The target is a DUF3232 domain-containing protein from Thermoanaerobacteraceae, and the sequence shown may be a single domain of it. The site lies on its helices, where nonpolar side chains sit among acidic and basic ones. The binder is a nanobody of 117 residues.

Target sequence: MIREKFNSLVEKIKSSGSSFVTDDMLAIEEYIKACGNYVKAVIDMEAAMIAARDRMEPREYREYIAQLDKNRKVVHDSLIASTKLINRLCETYGEPIIYTGGDNRIEIAEFAKKVIDEIFMTRTL

Starting nanobody: QVQLVESGGGLVQAGGSLRLSCAASGISLSFKALAWYRQDPGKQRALVARITIRRDTKYDDSVKGRFTISRDNAKNTVHLQMNSLKPEDTAVYYCNALDILRFLDYWGQGTQVTVSS

Co-folded model of the target and the binder:
């Protein structure tokens, strides 16, 4: 389970004696936040798309959607960067890689949802 | 091949019930807003019920309290439970999935619902 992987990594970091413990713990927190930000961005896009699709002409709607996608891409790139850092952290501490999927928006969105659901023991989607 | 396939339509007498089902293949419904639309001859499709990614629902006023939309992401399905059916509910019903990540709509082929008096 993803939570068990995080717990194991946290234990390794805290027991390491490394001068980087604070930075490494922050990297885990930032990764979890990045997952949450991506899920929130998708939910915000849904609300915006639903509100717009019934009120806009087709050309105007397409332009609006392109603008929403620019914001999603920013959050997506941030999550990819965080994912690479957390996986590198796993390697540094000899722990299993957290994310093994591709960089496409579908796979990373599904995994971000899984992280949020397991960490907060809730069903976000 | 991405497909939405509706089932559960047919002929039913007034006051009866039907359960429409829509099964998706070739895509996951997890990050899609799902809906049922109806189409009357000579008209554009009209929203009947919608369910969001977070399962917030919206209903056309004419069906509130009688119809219930639900989703099962694990089974990759969306449903419309239609109770207390009236002759004016007669229409072709379409399953719709709005893909939030691809910015695409998917539509089923439609299923006929006919309510006799």
């Amino acid at each position: 389970m993803i939570r068990e992987k995080f717990n194991s990594l946290v234990e390794k970091i805290k027991s390491s004696g490394s001068s980087f413990v604070t930075d490494d713990m922050l990297a885990i927190e930032e990764y979890i936040k990045a997952c949450g930000n991506y899920v929130k961005a998708v939910i915000d896009m849904e609300a915006a798309m639903i509100a717009a699709r019934d009120r806009m002409e087709p050309r105007e709607y397409r332009e609006y959607i392109a603008q929403l996608d620019k914001n999603r891409k920013v959050v997506h790139d941030s999550l990819i960067a965080s994912t690479k850092l957390i996986n590198r952290l796993c390697e540094t501490y000899g722990e299993p890689i957290i994310y093994t999927g591709g960089d496409n928006r579908i796979e990373i969105a599904e995994f971000a949802k899984k992280v949020i659901d397991e960490i907060f023991m809730t069903r976000t989607l | 091949q991405v497909q939405l396939v509706e089932s559960g339509g047919g002929l039913v007498q007034a006051g009866g019930s039907l359960r429409l089902s829509c099964a998706a293949s070739g895509i996951s419904l997890s990050f899609k807003a799902l809906a049922w639309y109806r189409q009357d001859p000579g008209k554009q499709r009209a929203l009947v019920a919608r369910i969001t990614i977070r399962r917030d629902t919206k209903y056309d006023d004419s069906v509130k309290g009688r119809f219930t939309i639900s989703r099962d992401n694990a089974k990759n399905t969306v449903h419309l439970q239609m109770n207390s059916l009236k002759p004016e509910d007669t229409a072709v019903y379409y399953c719709n999935a709005l893909d939030i990540l691809r910015f695409l709509d998917y539509w089923g082929q439609g299923t006929q619902v006919t309510v006799s008096s």

Residues are numbered sequentially along each chain, without an antibody numbering scheme. Every structure and outcome here is computed, and none has been confirmed by experiment.

In the starting design, all three of the nanobody's binding loops reach the target. From CDR3, Leu98, Ile100, Leu101 and Phe103 cover a nonpolar surface that includes the target's Val42, Met45, Met49, Ile65 and Ile106, while Asp105 forms a salt bridge with target Arg53. From CDR1, Phe31 lies between the target's Val42 and Lys113. From CDR2, the backbone of Ile53 hydrogen bonds to target Glu46. Each design below is made from the best design so far and compared with it.

Which direction does predicted binding move with R50D and I100L together? Downward, by a long way. Before the mutations, binder Arg50 in CDR2 rests against target Ile50, and binder Ile100 sits among the target's Val42, Met45, Glu46 and Met49. Aspartate shortens the first side chain and reverses its charge, while leucine moves the branch point of the second. The variant cannot be placed reliably on the target, so its contacts are unknown, and this design alone cannot divide the loss between the mutations. Neither is kept.

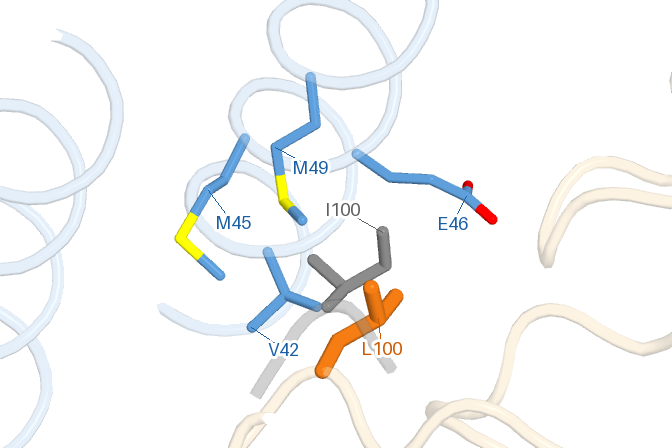
The I100L mutation beside target Val42, Met45, Glu46 and Met49, with the old side chain gray, the new one orange and the target residues blue. Here and below, any dashes link polar atoms that lie close in one sampled model; the description keeps to bonds found in a majority of the models.

Does L101K render the binder less effective at binding the target? Yes, it is predicted to be far less effective. Binder Leu101 touches the target's Val42 and Ile106, and its backbone hydrogen bonds to target Arg105. Lysine would bring a positive charge to these nonpolar partners, close to the target's Arg72 and Arg105. Repulsion is a plausible cause, though no dependable bound structure emerges to show it. Leucine stays.

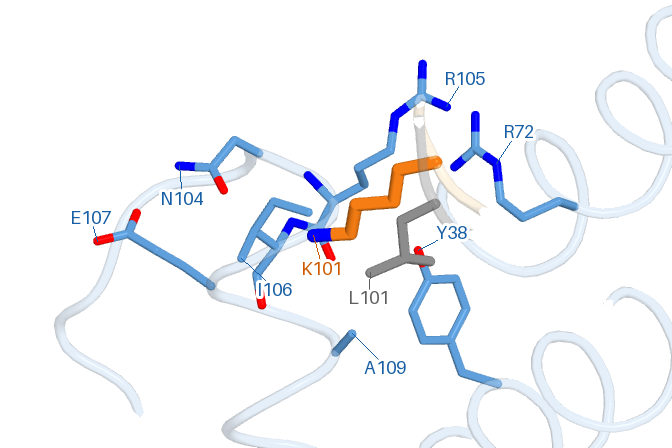
L101K laid onto the earlier design's pose, near target Tyr38, Arg72, Arg105 and Ile106.

What's the predicted binding verdict on L101I? Unfavorable: much weaker binding. Isoleucine matches leucine in size and oiliness, but it branches next to the backbone. That shape may spoil the fit against the target's Val42 and Ile106 or strain the backbone hydrogen bond, although the variant's placement is too uncertain to tell. Being hydrophobic appears not to be enough at this position, and the mutation is dropped.

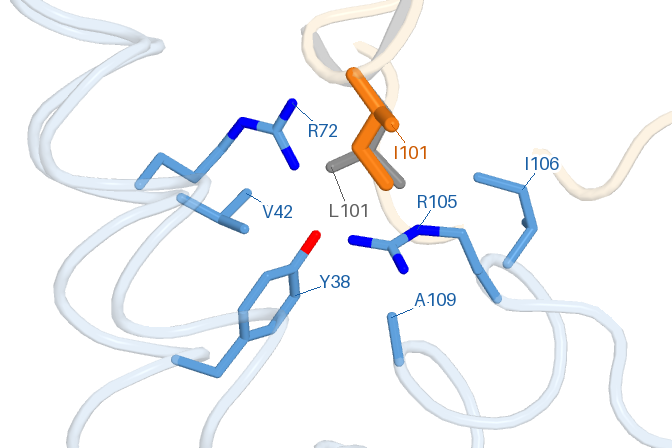
L101I with target Tyr38, Val42, Arg105 and Ile106 around it.

Would S28T strengthen how the binder grips the target? No, predicted binding stays roughly where it was. Binder Ser28 in CDR1 only grazes target Glu110, whereas threonine, which keeps the hydroxyl and adds a methyl group, hydrogen bonds to it. The new bond brings no clear gain, perhaps because water competes well for such polar partners. The starting design remains the best design so far.

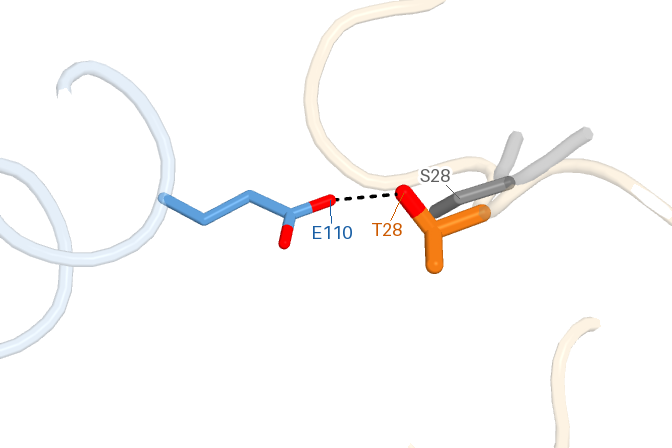
S28T next to target Glu110.

How does binding shift, if at all, with the L101D variant? In the prediction, it hardly shifts. Binder Asp101 gives up leucine's contacts and instead forms a hydrogen bond to target Tyr38 and salt bridges with target Arg72 and Lys113, while coming close to the like charge of target Glu110. Binder Phe31 also changes partners, leaving the target's Val42, Ala109 and Glu110 and meeting Val39.

The new polar attractions seem to roughly repay the lost packing. An acid can pair with the basic residues in this region, as lysine cannot. With no net gain, however, the mutation is not carried forward.

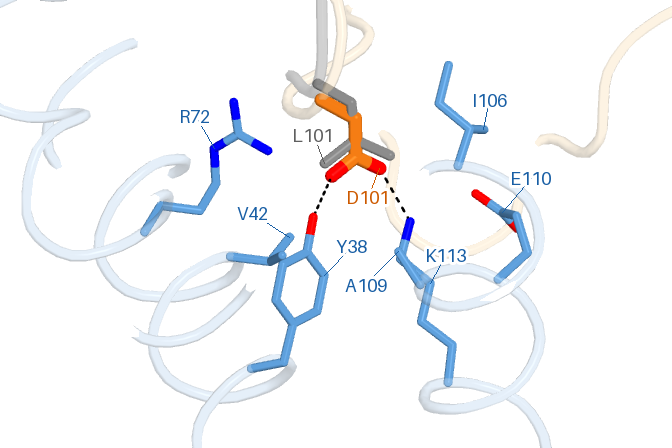
L101D among target Tyr38, Val42, Arg72, Glu110 and Lys113.

Is the variant with S30A and L101F a stronger binder? No, it is predicted to be a far weaker one. Binder Ser30 in CDR1 has no lasting contact with the target, while Leu101 lies directly against the target's Val42 and Ile106. That makes the bulky phenylalanine ring the likelier cause, but the mutations arrive together and yield no trustworthy arrangement to inspect. Both are set aside.

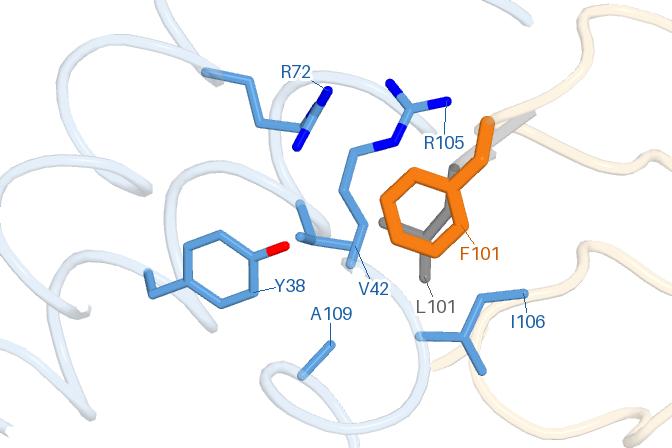
L101F near target Tyr38, Val42, Arg105 and Ile106.

Which direction does computed binding move with D56A and R102S? Sharply downward. Binder Asp56 in CDR2 makes no steady target contact, and binder Arg102 in CDR3 leans on target Ile106. Arginine's long carbon chain can cover a nonpolar neighbor that serine may be too short to reach. Either mutation could also alter the shape of its loop. The variant has no well-defined position on the target, so the cause stays open and neither mutation is kept.

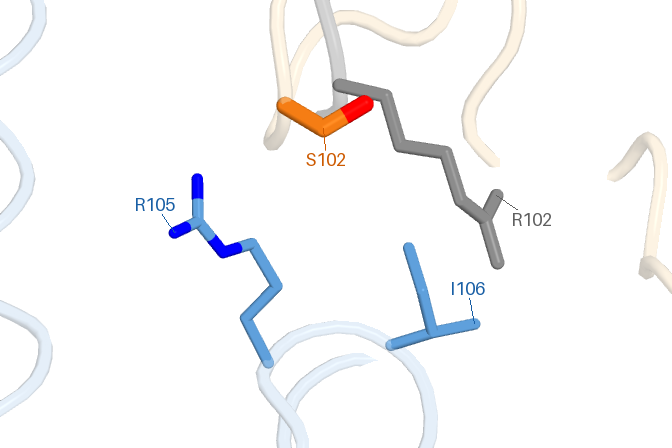
R102S beside target Arg105 and Ile106.

Does R54E render the binder less effective at binding the target? No, it is predicted to be about equally effective. Binder Arg54 in CDR2 lies against target Ile43, and glutamate does the same. Since reversing the charge matters so little, the contact probably relies on the carbon stem that both side chains have. The best design so far retains arginine.

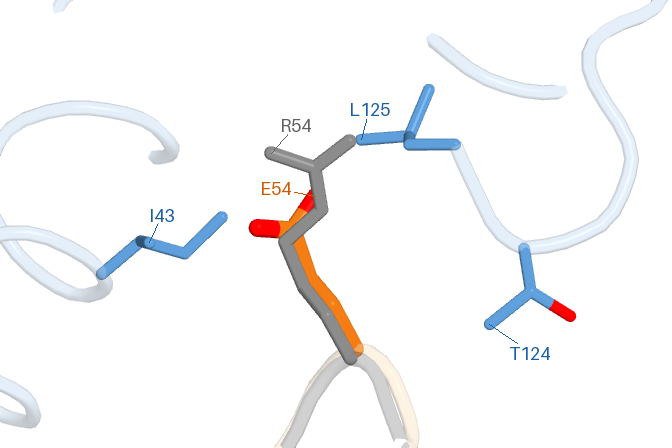
R54E with target Ile43, Thr124 and Leu125.

What's the binding verdict on L101F alone? Unfavorable: far weaker predicted binding. This mutation is therefore enough to cause a large loss without S30A. Leucine's fit against the target's Val42 and Ile106 gives way to a complex too uncertain to interpret. A rigid aromatic ring may be too large or too flat for the space, which would agree with the sensitivity to shape suggested by isoleucine. Binder Leu101 is retained.

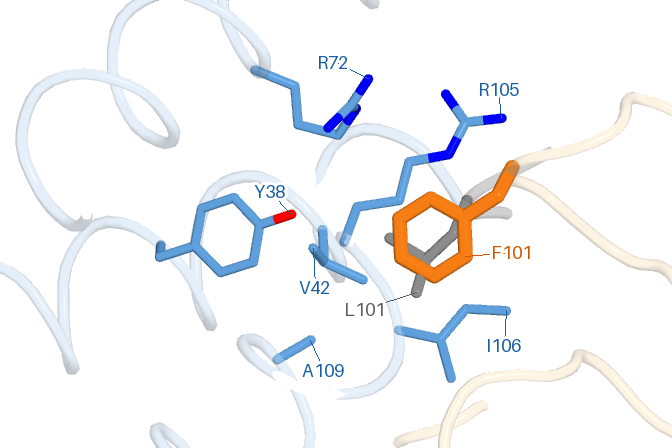
L101F surrounded by target Tyr38, Val42, Arg72, Ile106 and Ala109.

Would L98H strengthen how the binder grips the target? No, it greatly weakens the predicted grip. Binder Leu98 in CDR3 rests on target Met49, a natural pairing of nonpolar side chains. Histidine is flatter and more polar, and probably suits methionine less well here, although no convincing bound arrangement is available to check. The mutation is discarded.

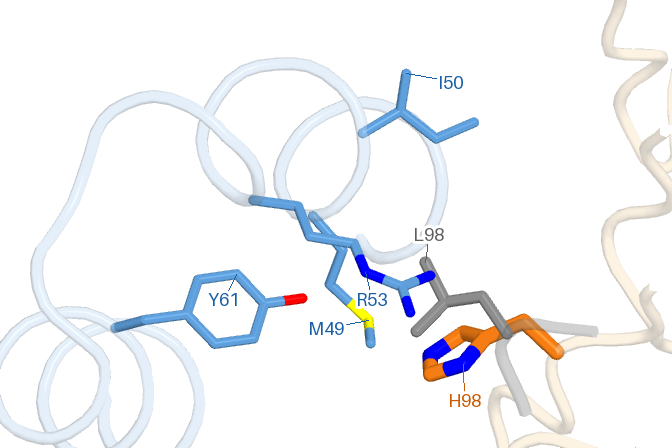
L98H near target Met49, Ile50, Arg53 and Tyr61.

How does binding shift, if at all, with the K32V variant? It shifts upward in the prediction. Neither lysine nor valine at binder position 32 in CDR1 touches the target steadily, so direct contacts do not explain the gain. Nearby, however, binder Ser30 acquires a hydrogen bond to target Glu110. Valine restricts the backbone more than lysine does, and it may settle the loop in a more useful shape. K32V is carried forward in the new best design so far.

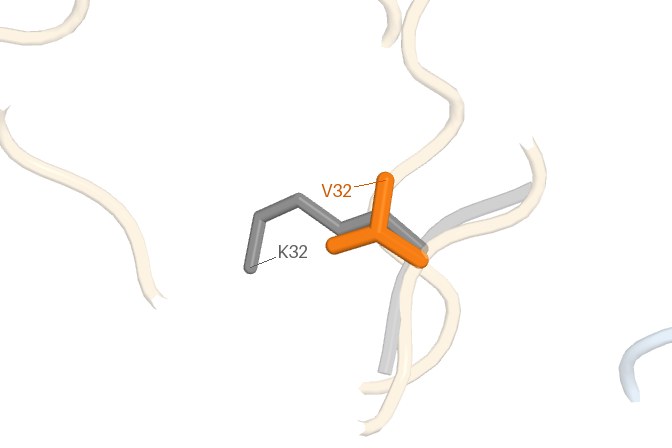
K32V on the binder, with no target residue close enough to be drawn.

Is the I100L variant, now built on K32V, a stronger binder? No, it is predicted to be much weaker. Binder Leu100 still meets the target's Val42, Glu46 and Met49 but loses isoleucine's contact with Met45. The hydrogen bonds from binder Ser28 and Ser30 to target Glu110 disappear, as does the one from the binder's Leu101 backbone to target Arg105.

Binder Phe31 and Leu101 gain contact with target Tyr38, and binder Ile53 with target Ile43, without making up the loss. Moving one methyl group at the center of the interface appears to change how the surrounding loops sit. Isoleucine stays.

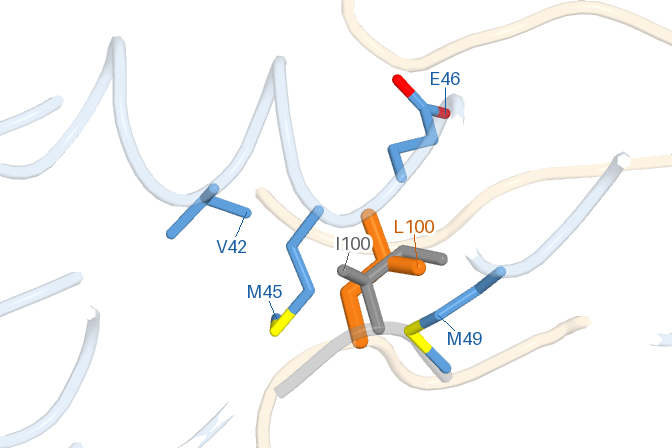
I100L against target Val42, Met45, Glu46 and Met49.

Which direction does predicted binding move with R50D and I100L when K32V is present? Steeply downward. Binder Asp50 loses the contact that arginine makes with target Ile50. Binder Leu100 keeps the target's Val42 and Glu46 but reaches neither Met45 nor Met49. Binder Ser30 also lets go of target Glu110, and binder Leu101 of target Arg105, while binder Phe31 and Ile53 pick up some packing. Because I100L alone already causes a large drop, this result says little about R50D. The pair is not kept.

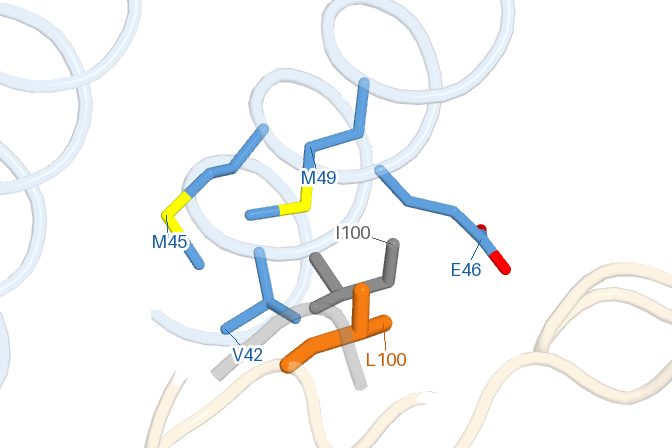
I100L in the design that also has R50D, with target Val42, Met45, Glu46 and Met49.

Does F31Q render the binder less effective at binding the target? Yes, far less effective, according to the prediction. In the best design so far, binder Phe31 contacts the target's Val42, Ala109, Glu110, Lys113 and Leu125. Its ring can cover both nonpolar side chains and the carbon stems of charged ones. Glutamine offers a smaller, polar surface that probably cannot span this area, and the variant finds no clear seat on the target. Phenylalanine is retained.

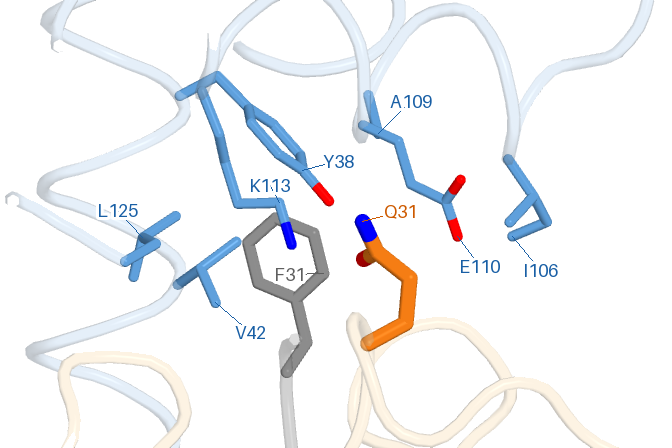
F31Q among target Val42, Ala109, Glu110, Lys113 and Leu125.

What's the computed binding verdict on D105Y? Unfavorable: weaker binding. Binder Asp105 in CDR3 forms a salt bridge with target Arg53, and tyrosine can lie against that arginine but cannot match its charge. Binder Tyr37 gains a hydrogen bond to the same arginine, and binder Ile53 and Leu98 gain packing on target Ile43 and Ile50, respectively.

Against this, binder Ile100 loses target Met45, binder Leu101 loses its packing on target Arg105, and binder Ser30 loses its bond to target Glu110. The charge pair and the original fit seem to be worth more than their replacements, so aspartate stays.

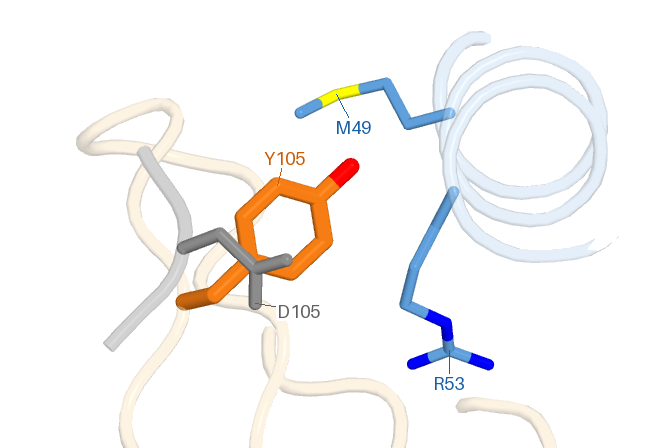
D105Y beside target Met49 and Arg53.

Would A33Y and R50D together strengthen how the binder grips the target? Yes, they strengthen predicted binding. Binder Ala33 in CDR1 touches target Glu46, and the larger tyrosine keeps that contact while extending to target Ile50. Binder position 50 gives up Ile50 as arginine becomes aspartate. One reading is that the shorter residue makes room for the ring, but neither mutation is tested alone, so the gain belongs to the pair.

Elsewhere, binder Phe31 adds target Tyr38, binder Ile53 adds target Val42, and Tyr37 in the binder's framework hydrogen bonds to target Arg53. The improvement comes even though binder Ser30 loses its bond to target Glu110 and binder Leu101 loses its contacts with target Arg105, so those links appear dispensable here. Both mutations are kept.

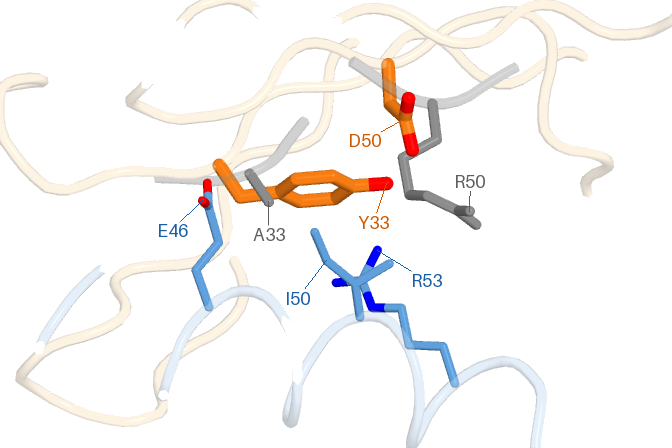
A33Y and R50D with target Glu46, Ile50 and Arg53.

The best design overall carries K32V, A33Y and R50D. It is predicted to bind far better than the starting nanobody, and its interface is modelled with confidence.

Final nanobody: QVQLVESGGGLVQAGGSLRLSCAASGISLSFVYLAWYRQDPGKQRALVADITIRRDTKYDDSVKGRFTISRDNAKNTVHLQMNSLKPEDTAVYYCNALDILRFLDYWGQGTQVTVSS

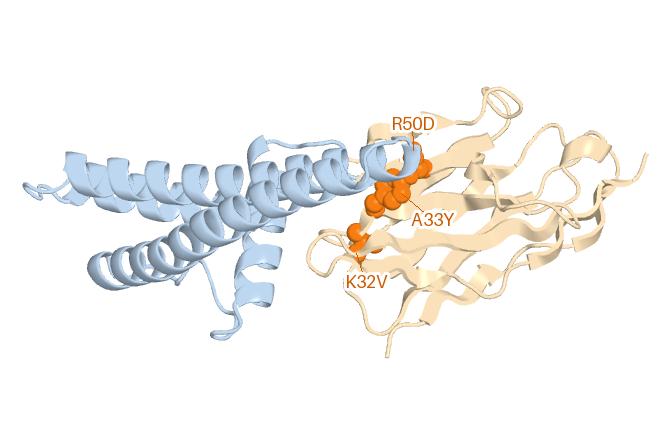
The whole final complex, with the target pale blue, the binder pale orange and the side chains changed by K32V, A33Y and R50D as orange spheres.

For this target, the predictions favor closely fitted nonpolar side chains over its Val42, Met45 and Met49. In the binder's CDR3, that means leucine at 98, isoleucine at 100 and leucine at 101, alongside Phe103, which makes broad contact but is untested by mutation. In CDR1, they favor phenylalanine at 31, reaching from target Val42 to Lys113, and valine at 32, which seems to help indirectly. They also favor tyrosine at binder position 33, over the target's Glu46 and Ile50, combined with aspartate at binder position 50.

Among the polar contacts, the predictions favor keeping binder Asp105 opposite target Arg53. They leave room for serine or threonine at binder position 28, for arginine or glutamate at 54, and for aspartate at 101, where it finds basic partners. They argue against lysine, isoleucine or phenylalanine at binder position 101, leucine at 100, histidine at 98, glutamine at 31, tyrosine at 105, and D56A combined with R102S. At the center of this site, even a swap between leucine and isoleucine can carry a large predicted cost, so shape deserves as much attention as hydrophobicity.